Side-chain recognition between a minibinder and a CheW-like domain

A cysteine, set between a proline and a threonine in a loop, marks this site on a CheW-like domain-containing protein from Pseudomonadota. Beside the loop lie strands bearing hydrophobic side chains, with charged residues nearby. All structures and outcomes described here are computed, and none has been measured.

The target, which may be one domain of the full protein: MIEDAKSSRAWLLDFGEGLQAAIGYHEMLQVLLSAKLFEVPCTPQYCREVFIFQNDILPVFDLSSLLVREKITPLMDQVLGIALYQENPSHPIRYAALRLASMPQSIFVSDEQACDLPADQDYWKPFALSSFSRDEVVIPIIDLGYLFSEEFNAFKYGESD

The starting binder, of 82 residues: MTLREFRELLAGGMTPEEIIEDFARGYEEAKRYAEEPLTIRDYIREHPKELNQEALAGLMSADPEDREEAQAYFRALLKLLQ

The binder presents its third and fourth helices to the site. The third runs from the target's Pro41 and Cys42 toward its Pro59 and Phe61, while the fourth covers target residues Phe38, Val40, Val50, Ile52 and Ile57. Mutations are always in the binder, and each variant is built on and compared with the baseline, the best design up to that point.

1. When R41Q and K49R are introduced, the complex is predicted to be about as tight as before. Both lie in the third helix. Gln41 trades the arginine's hydrogen bond to the backbone of target Glu39 for packing against target Pro41, and Arg49 only grazes the target's Cys42, where the lysine rested. These contacts appear exchangeable, and the baseline stands.

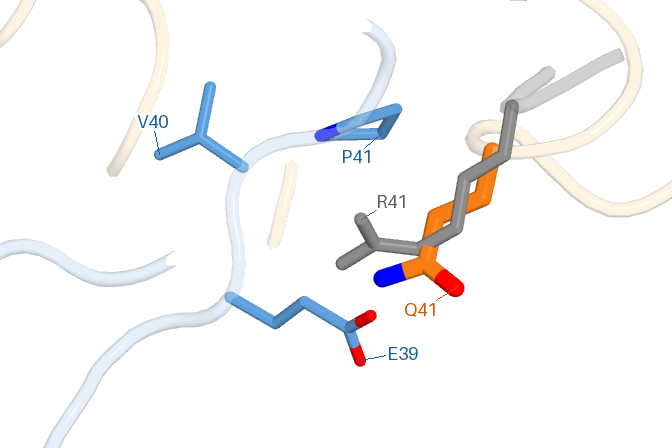
R41Q beside Glu39, Val40 and Pro41, with the old side chain gray, the new one orange and target residues blue. Throughout, dashed lines are the polar contacts of just the one model drawn; the text goes by what most predictions agree on, which may be fewer bonds.

2. Against the baseline, K49R alone likely ties on binding. The contact with target Cys42 again loosens, while the binder's Arg45 picks up packing on target Pro41. Two long cationic side chains seem to serve equally here, and the mutation is not kept.

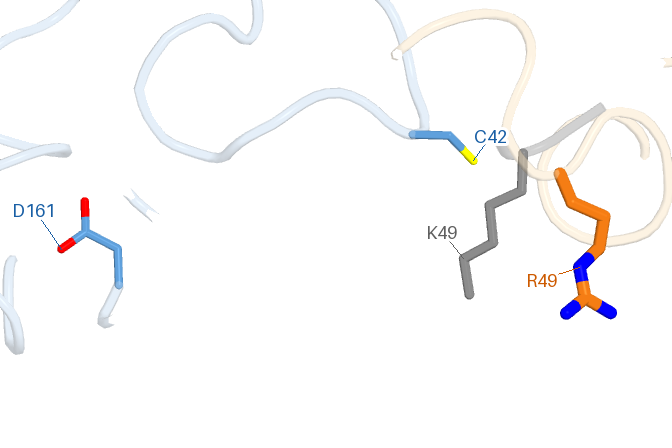
K49R with target residues Cys42 and Asp161.

3. For L56F, L59W and Q71I together, the prediction is poorer binding. In the third helix, Phe56 keeps the leucine's contact with target Cys47 but exchanges Thr43 for Pro44 and Asn153. Trp59 spreads from the target's Pro59 onto its Val50, Ile57 and Leu58, and hydrogen-bonds to the Ile57 backbone. In the fourth helix, Ile71 cannot make the glutamine's hydrogen bond to that backbone, and the binder's Phe74 leaves target Ile57. The larger rings may displace useful contacts, though no single mutation can be blamed.

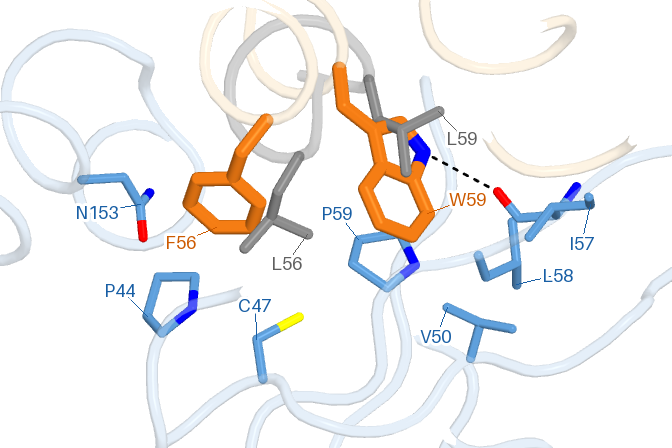
L56F and L59W among target residues Pro44, Cys47, Val50, Ile57, Leu58, Pro59 and Asn153.

4. The affinity of the K49P, Q71N variant is estimated to be higher than that of the baseline. Pro49 has only a faint contact with target Cys42. Asn71 retains the hydrogen bond to the backbone of target Ile57 and packs against that residue, though no longer against Asp56. A shorter amide may hold the bond with less freedom to lose, and proline may stiffen the local backbone, but their effects are not separated. Both mutations enter the baseline.

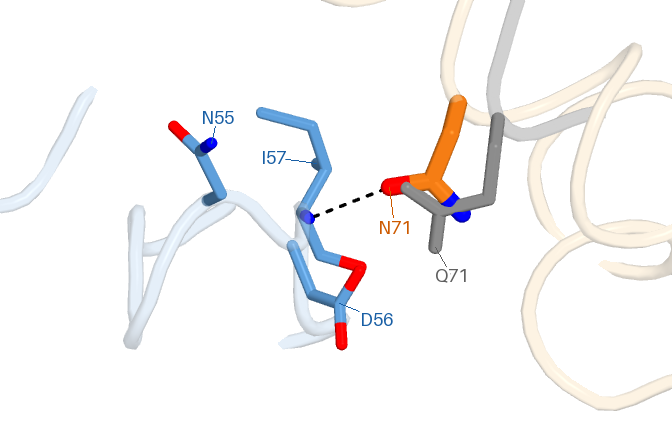
Q71N next to target residues Asn55, Asp56 and Ile57.

5. The binder carrying R41N and E50R is predicted to bind less well than the baseline. Arg41 now only brushes the target's Glu39 and Pro41, and its replacement packs on that proline. Binder position 50, also in the third helix, makes no lasting contact with either charge. Farther along, the binder's Leu59 loses target Pro59 and its Ala62 loses target His91. These losses may matter, but the local contacts do not explain them.

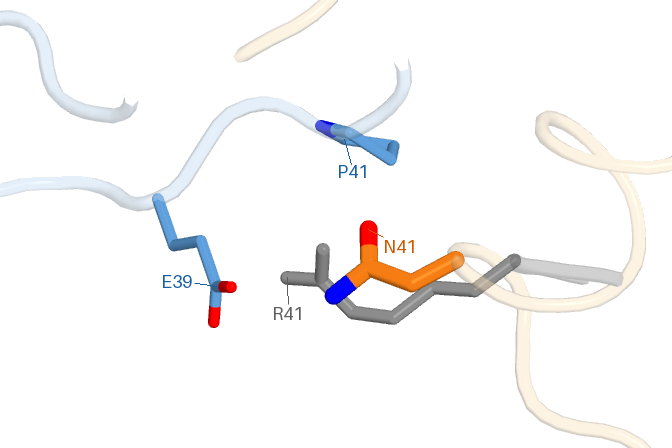
R41N near target residues Glu39 and Pro41.

6. With Q53R in the third helix, the modelled complex is neither tighter nor weaker. The glutamine packs on target Tyr157, whereas the arginine merely skims the target's Cys42, Thr43, Pro44 and Asp161. The binder's Leu56 also loses target Pro44. The tyrosine contact appears dispensable, but the added charge finds no firm partner, and the baseline is unchanged.

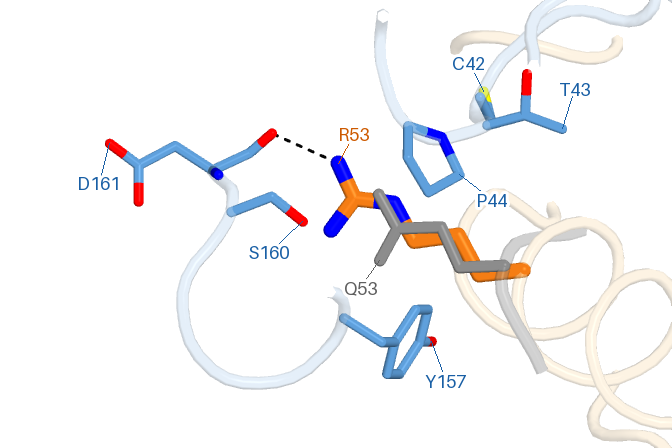
Q53R among target residues Cys42, Thr43, Pro44, Tyr157 and Asp161.

7. Set against the baseline, R41V, Q53M and L77Y likely bind about equally. Val41 falls out of contact, and Met53 rests on target Tyr157 as the glutamine did. In the fourth helix, Tyr77 turns the leucine's slight touch on target Val40 into packing and adds a hydrogen bond to the target's Glu39 backbone. The binder's Asn52 and Ala62 meanwhile lose target Cys42 and His91, respectively. Gains and losses may cancel, and nothing is carried forward.

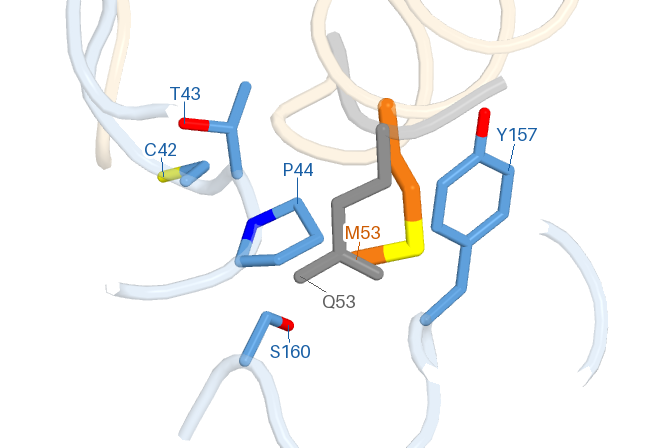
Q53M with target residues Cys42, Thr43, Pro44 and Tyr157.

8. The computed result for L59G, F74M and L81Y is weaker binding. Glycine removes the side chain that covers the target's Ile57 and Pro59, offering instead a backbone hydrogen bond to its Arg94. Met74 keeps the phenylalanine's partners, target Val40 and Ile57, and Tyr81, near the binder's end, settles on target Pro41. New polar contacts with the target's Glu39 and Glu159 do not rescue the variant. Lost hydrophobic cover is a plausible cause, although the mutations act together.

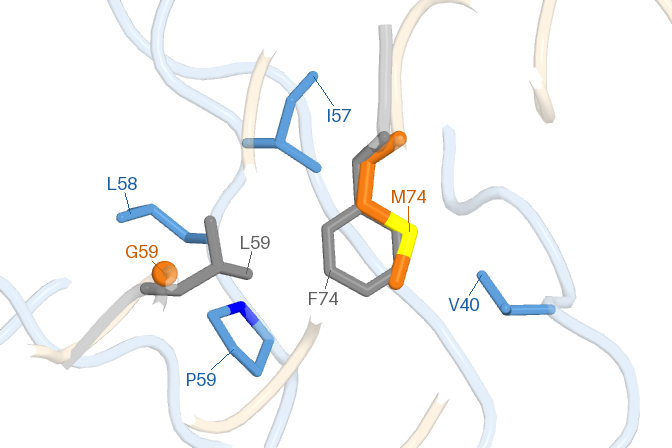
F74M and L59G over target residues Val40, Ile57, Leu58 and Pro59.

9. The R67E variant's affinity is estimated to be far below that of the baseline. The binder's Arg67, in the fourth helix, packs against target Arg94 despite their like charges. Glutamate might seem the natural partner, yet the variant yields no reliable binding pose, so its contacts cannot be read. Arginines can stack their flat guanidinium groups, and such packing may be worth more here than charge complementarity.

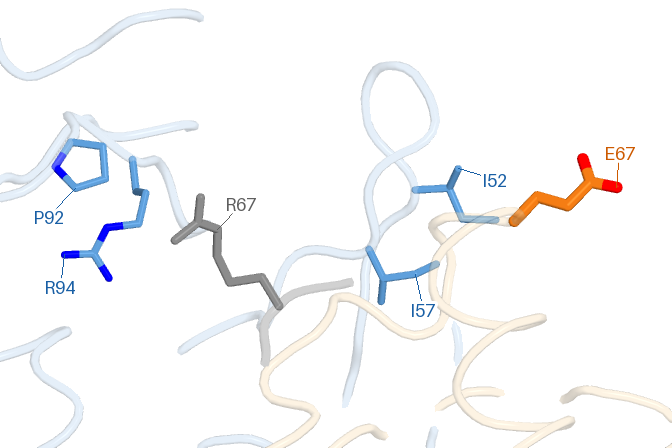
R67E, with the variant laid onto the earlier design's pose, near target residues Ile52, Ile57, Pro92 and Arg94.

10. Carrying L78A, the binder is expected to underperform the baseline. Leu78, in the fourth helix, packs into a patch formed by the target's Phe38, Val50 and Ile52, and alanine reaches only Phe38. The binder also loses a backbone hydrogen bond from Met60 to target Arg94. This single mutation suggests that the patch needs a side chain large enough to span it.

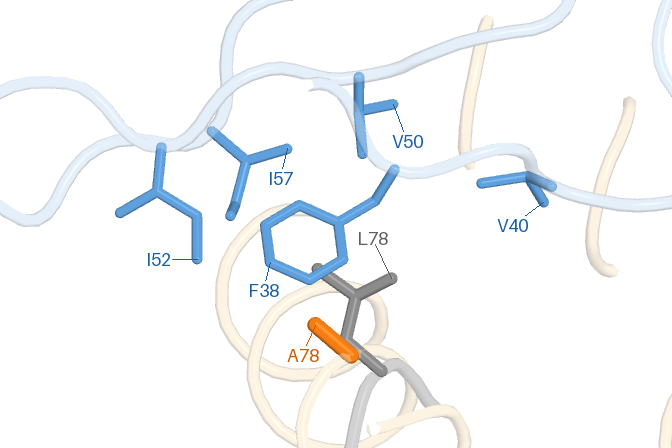
L78A facing target residues Phe38, Val40, Val50, Ile52 and Ile57.

11. When Q53V and L59F are introduced, the predicted complex is weaker. Both keep their partners, Val53 resting on target Tyr157 and Phe59 on target Ile57 and Pro59. Packing slips elsewhere, as the binder's Leu56, Asn71 and Leu78 lose the target's Thr43, Ile57 and Ile52, respectively. The ring may wedge the surfaces apart, or the β-branched valine may suit the helix poorly.

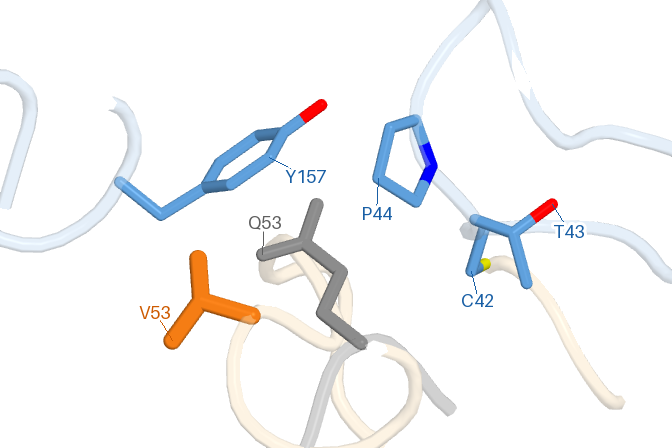
Q53V beside target residues Cys42, Thr43, Pro44 and Tyr157.

12. Against the baseline, R41L, R67L and N71F likely lose heavily on binding. The variant cannot be placed on the target with confidence. Phe71 has no side-chain group to hydrogen-bond with the backbone of target Ile57, and Leu67 lacks the guanidinium that lay near target Arg94. Since other variants tolerate losing the binder's Arg41, suspicion falls on the two fourth-helix mutations.

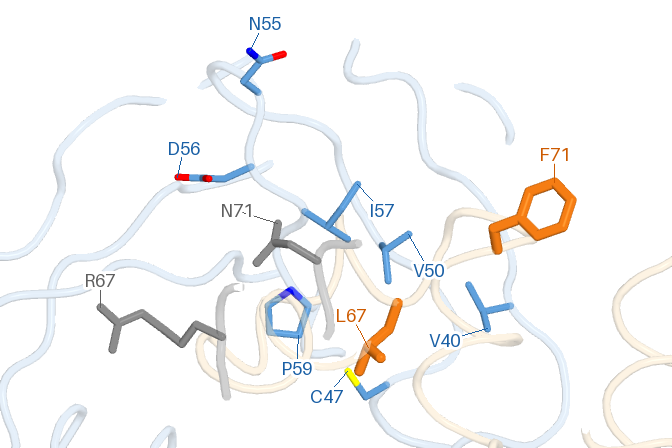
N71F and R67L, with the variant laid onto the earlier design's pose, near target residues Asn55, Asp56, Ile57 and Pro59.

13. For I44V with L59K, the forecast is poorer binding. Val44, in the third helix, packs on target Pro41 as isoleucine did. Lys59 keeps contact with target Pro59, forms a salt bridge with target Asp56 and hydrogen-bonds to the backbone of target Ile57, but no longer packs on that residue. The binder's Leu56 also loses target Thr43. The new polar bonds may not repay the cost of drawing a charge out of water.

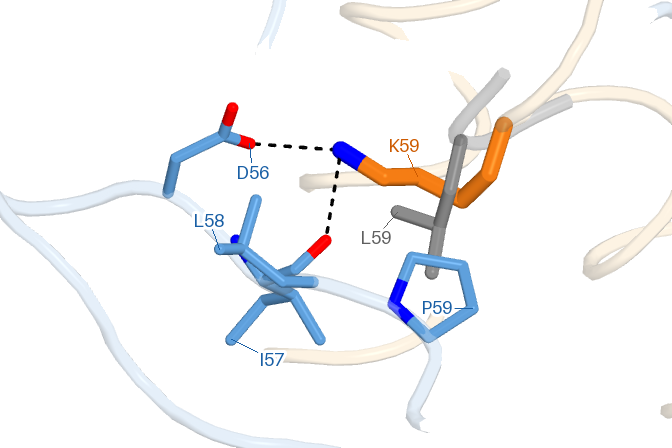
L59K with target residues Asp56, Ile57, Leu58 and Pro59.

14. The E54Y, L78N variant's affinity is estimated to be lower than the baseline's. Binder position 54, in the third helix, stays clear of the target before and after. Asn78, like alanine earlier, keeps target Phe38 but loses Val50 and Ile52. The repeated pattern points to position 78, where a short polar amide is a poor match for a hydrocarbon surface.

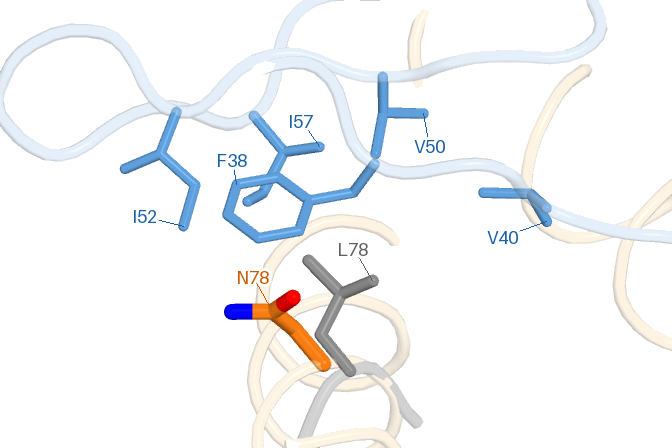
L78N facing target residues Phe38, Val40, Val50, Ile52 and Ile57.

15. The binder carrying L59Q alone is predicted to bind less well than the baseline. Gln59 still meets target Pro59, and it gains hydrogen bonds to the backbone of target Ile57 and, through its own backbone, to target Arg94. However, both it and the binder's Asn71 cease to pack on target Ile57. Along with the other replacements at this position, this suggests that leucine's shape matters as well as its nonpolar character.

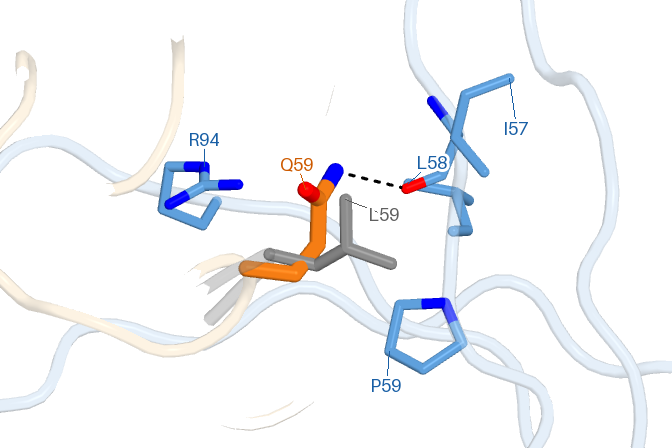
L59Q among target residues Ile57, Leu58, Pro59 and Arg94.

16. When R45K is introduced, the modelled complex is tighter. Arg45, in the third helix, packs on target Cys42, whereas the lysine holds no persistent contact. The charge is preserved and no new interaction appears, so the contacts leave the gain unexplained. Lys45 joins the baseline.

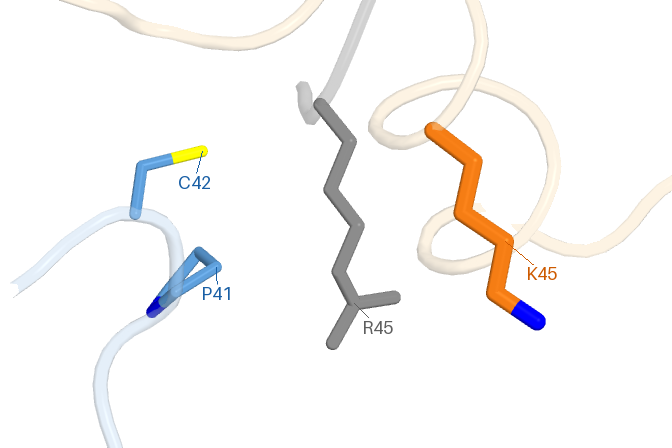
R45K near target residues Pro41 and Cys42.

17. Compared with the baseline, A57D with F74K likely loses by a wide margin, and no trustworthy pose emerges. The binder's Ala57, in the third helix, lies just within reach of target Glu150, which an aspartate could repel. Its Phe74 covers the target's Val40 and Ile57, where a lysine would bring charge onto a nonpolar surface. Either mutation could be responsible.

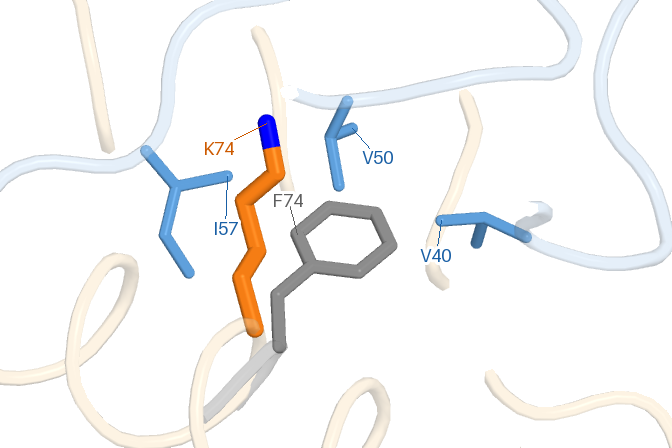
F74K with target residues Val40, Val50 and Ile57.

18. For E8R, D22E and P48L, the prediction is improved binding. Binder positions 8 and 22, in the first and second helices, make no steady contact before or after, and Leu48 gives up the proline's faint touch on target Cys42. The binder's Lys45 now packs on target Pro41 and Cys42, while its Asn52 loses Cys42 and its Ser61 loses a backbone hydrogen bond to target Arg94. Removing a proline may reseat the third helix, but the effect appears indirect and cannot be assigned to one mutation. All three are kept.

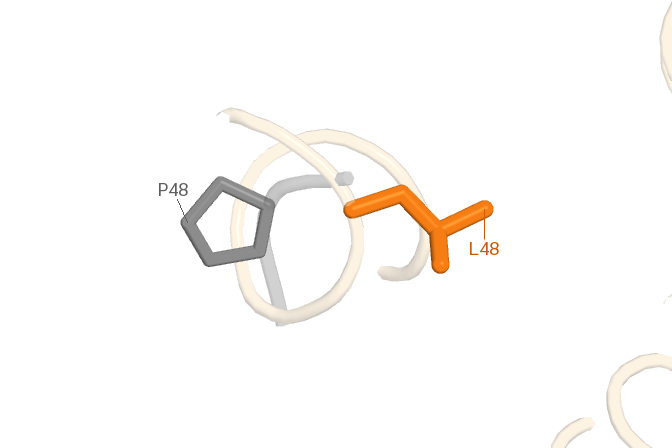
P48L, with the old binder laid onto the new pose and no target residue close enough to be drawn.

The best design overall combines E8R, D22E, R45K, P48L, K49P and Q71N. It is predicted to bind far better than the starting binder, and its interface is modelled with confidence.

Its sequence: MTLREFRRLLAGGMTPEEIIEEFARGYEEAKRYAEEPLTIRDYIKEHLPELNQEALAGLMSADPEDREEANAYFRALLKLLQ

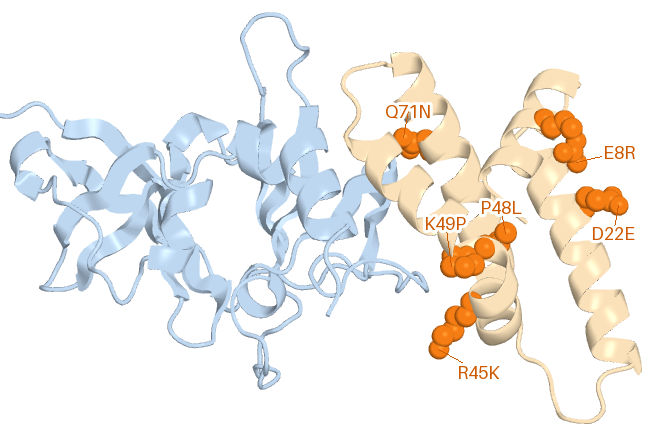
The whole final complex, with the target pale blue, the binder pale orange and the side chains that differ from the start as orange spheres.

The predictions favor a binder that covers this target's hydrophobic strands with closely fitted side chains. Leucine is preferred at position 59, over target Ile57 and Pro59, and at position 78, over target Phe38, Val50 and Ile52. Position 74 seems to need a large nonpolar group against target Val40 and Ile57. The binder's Leu56 and Met60 extend this packing to the target's Thr43, Cys47 and Phe61, though neither is tested alone.

Among polar residues, the models favor arginine at position 67, against target Arg94, and an amide at position 71 that bonds to the backbone of target Ile57. Binder positions 41 and 53 are more permissive. Near the cysteine loop, the preferred combination is the binder's Lys45, Leu48 and Pro49, for reasons the contacts do not settle. The predictions argue against shortening Leu78, exchanging Leu59 for a polar residue or a bulky ring, and reversing the charge of Arg67, and they caution against new charges at binder positions 57 and 74.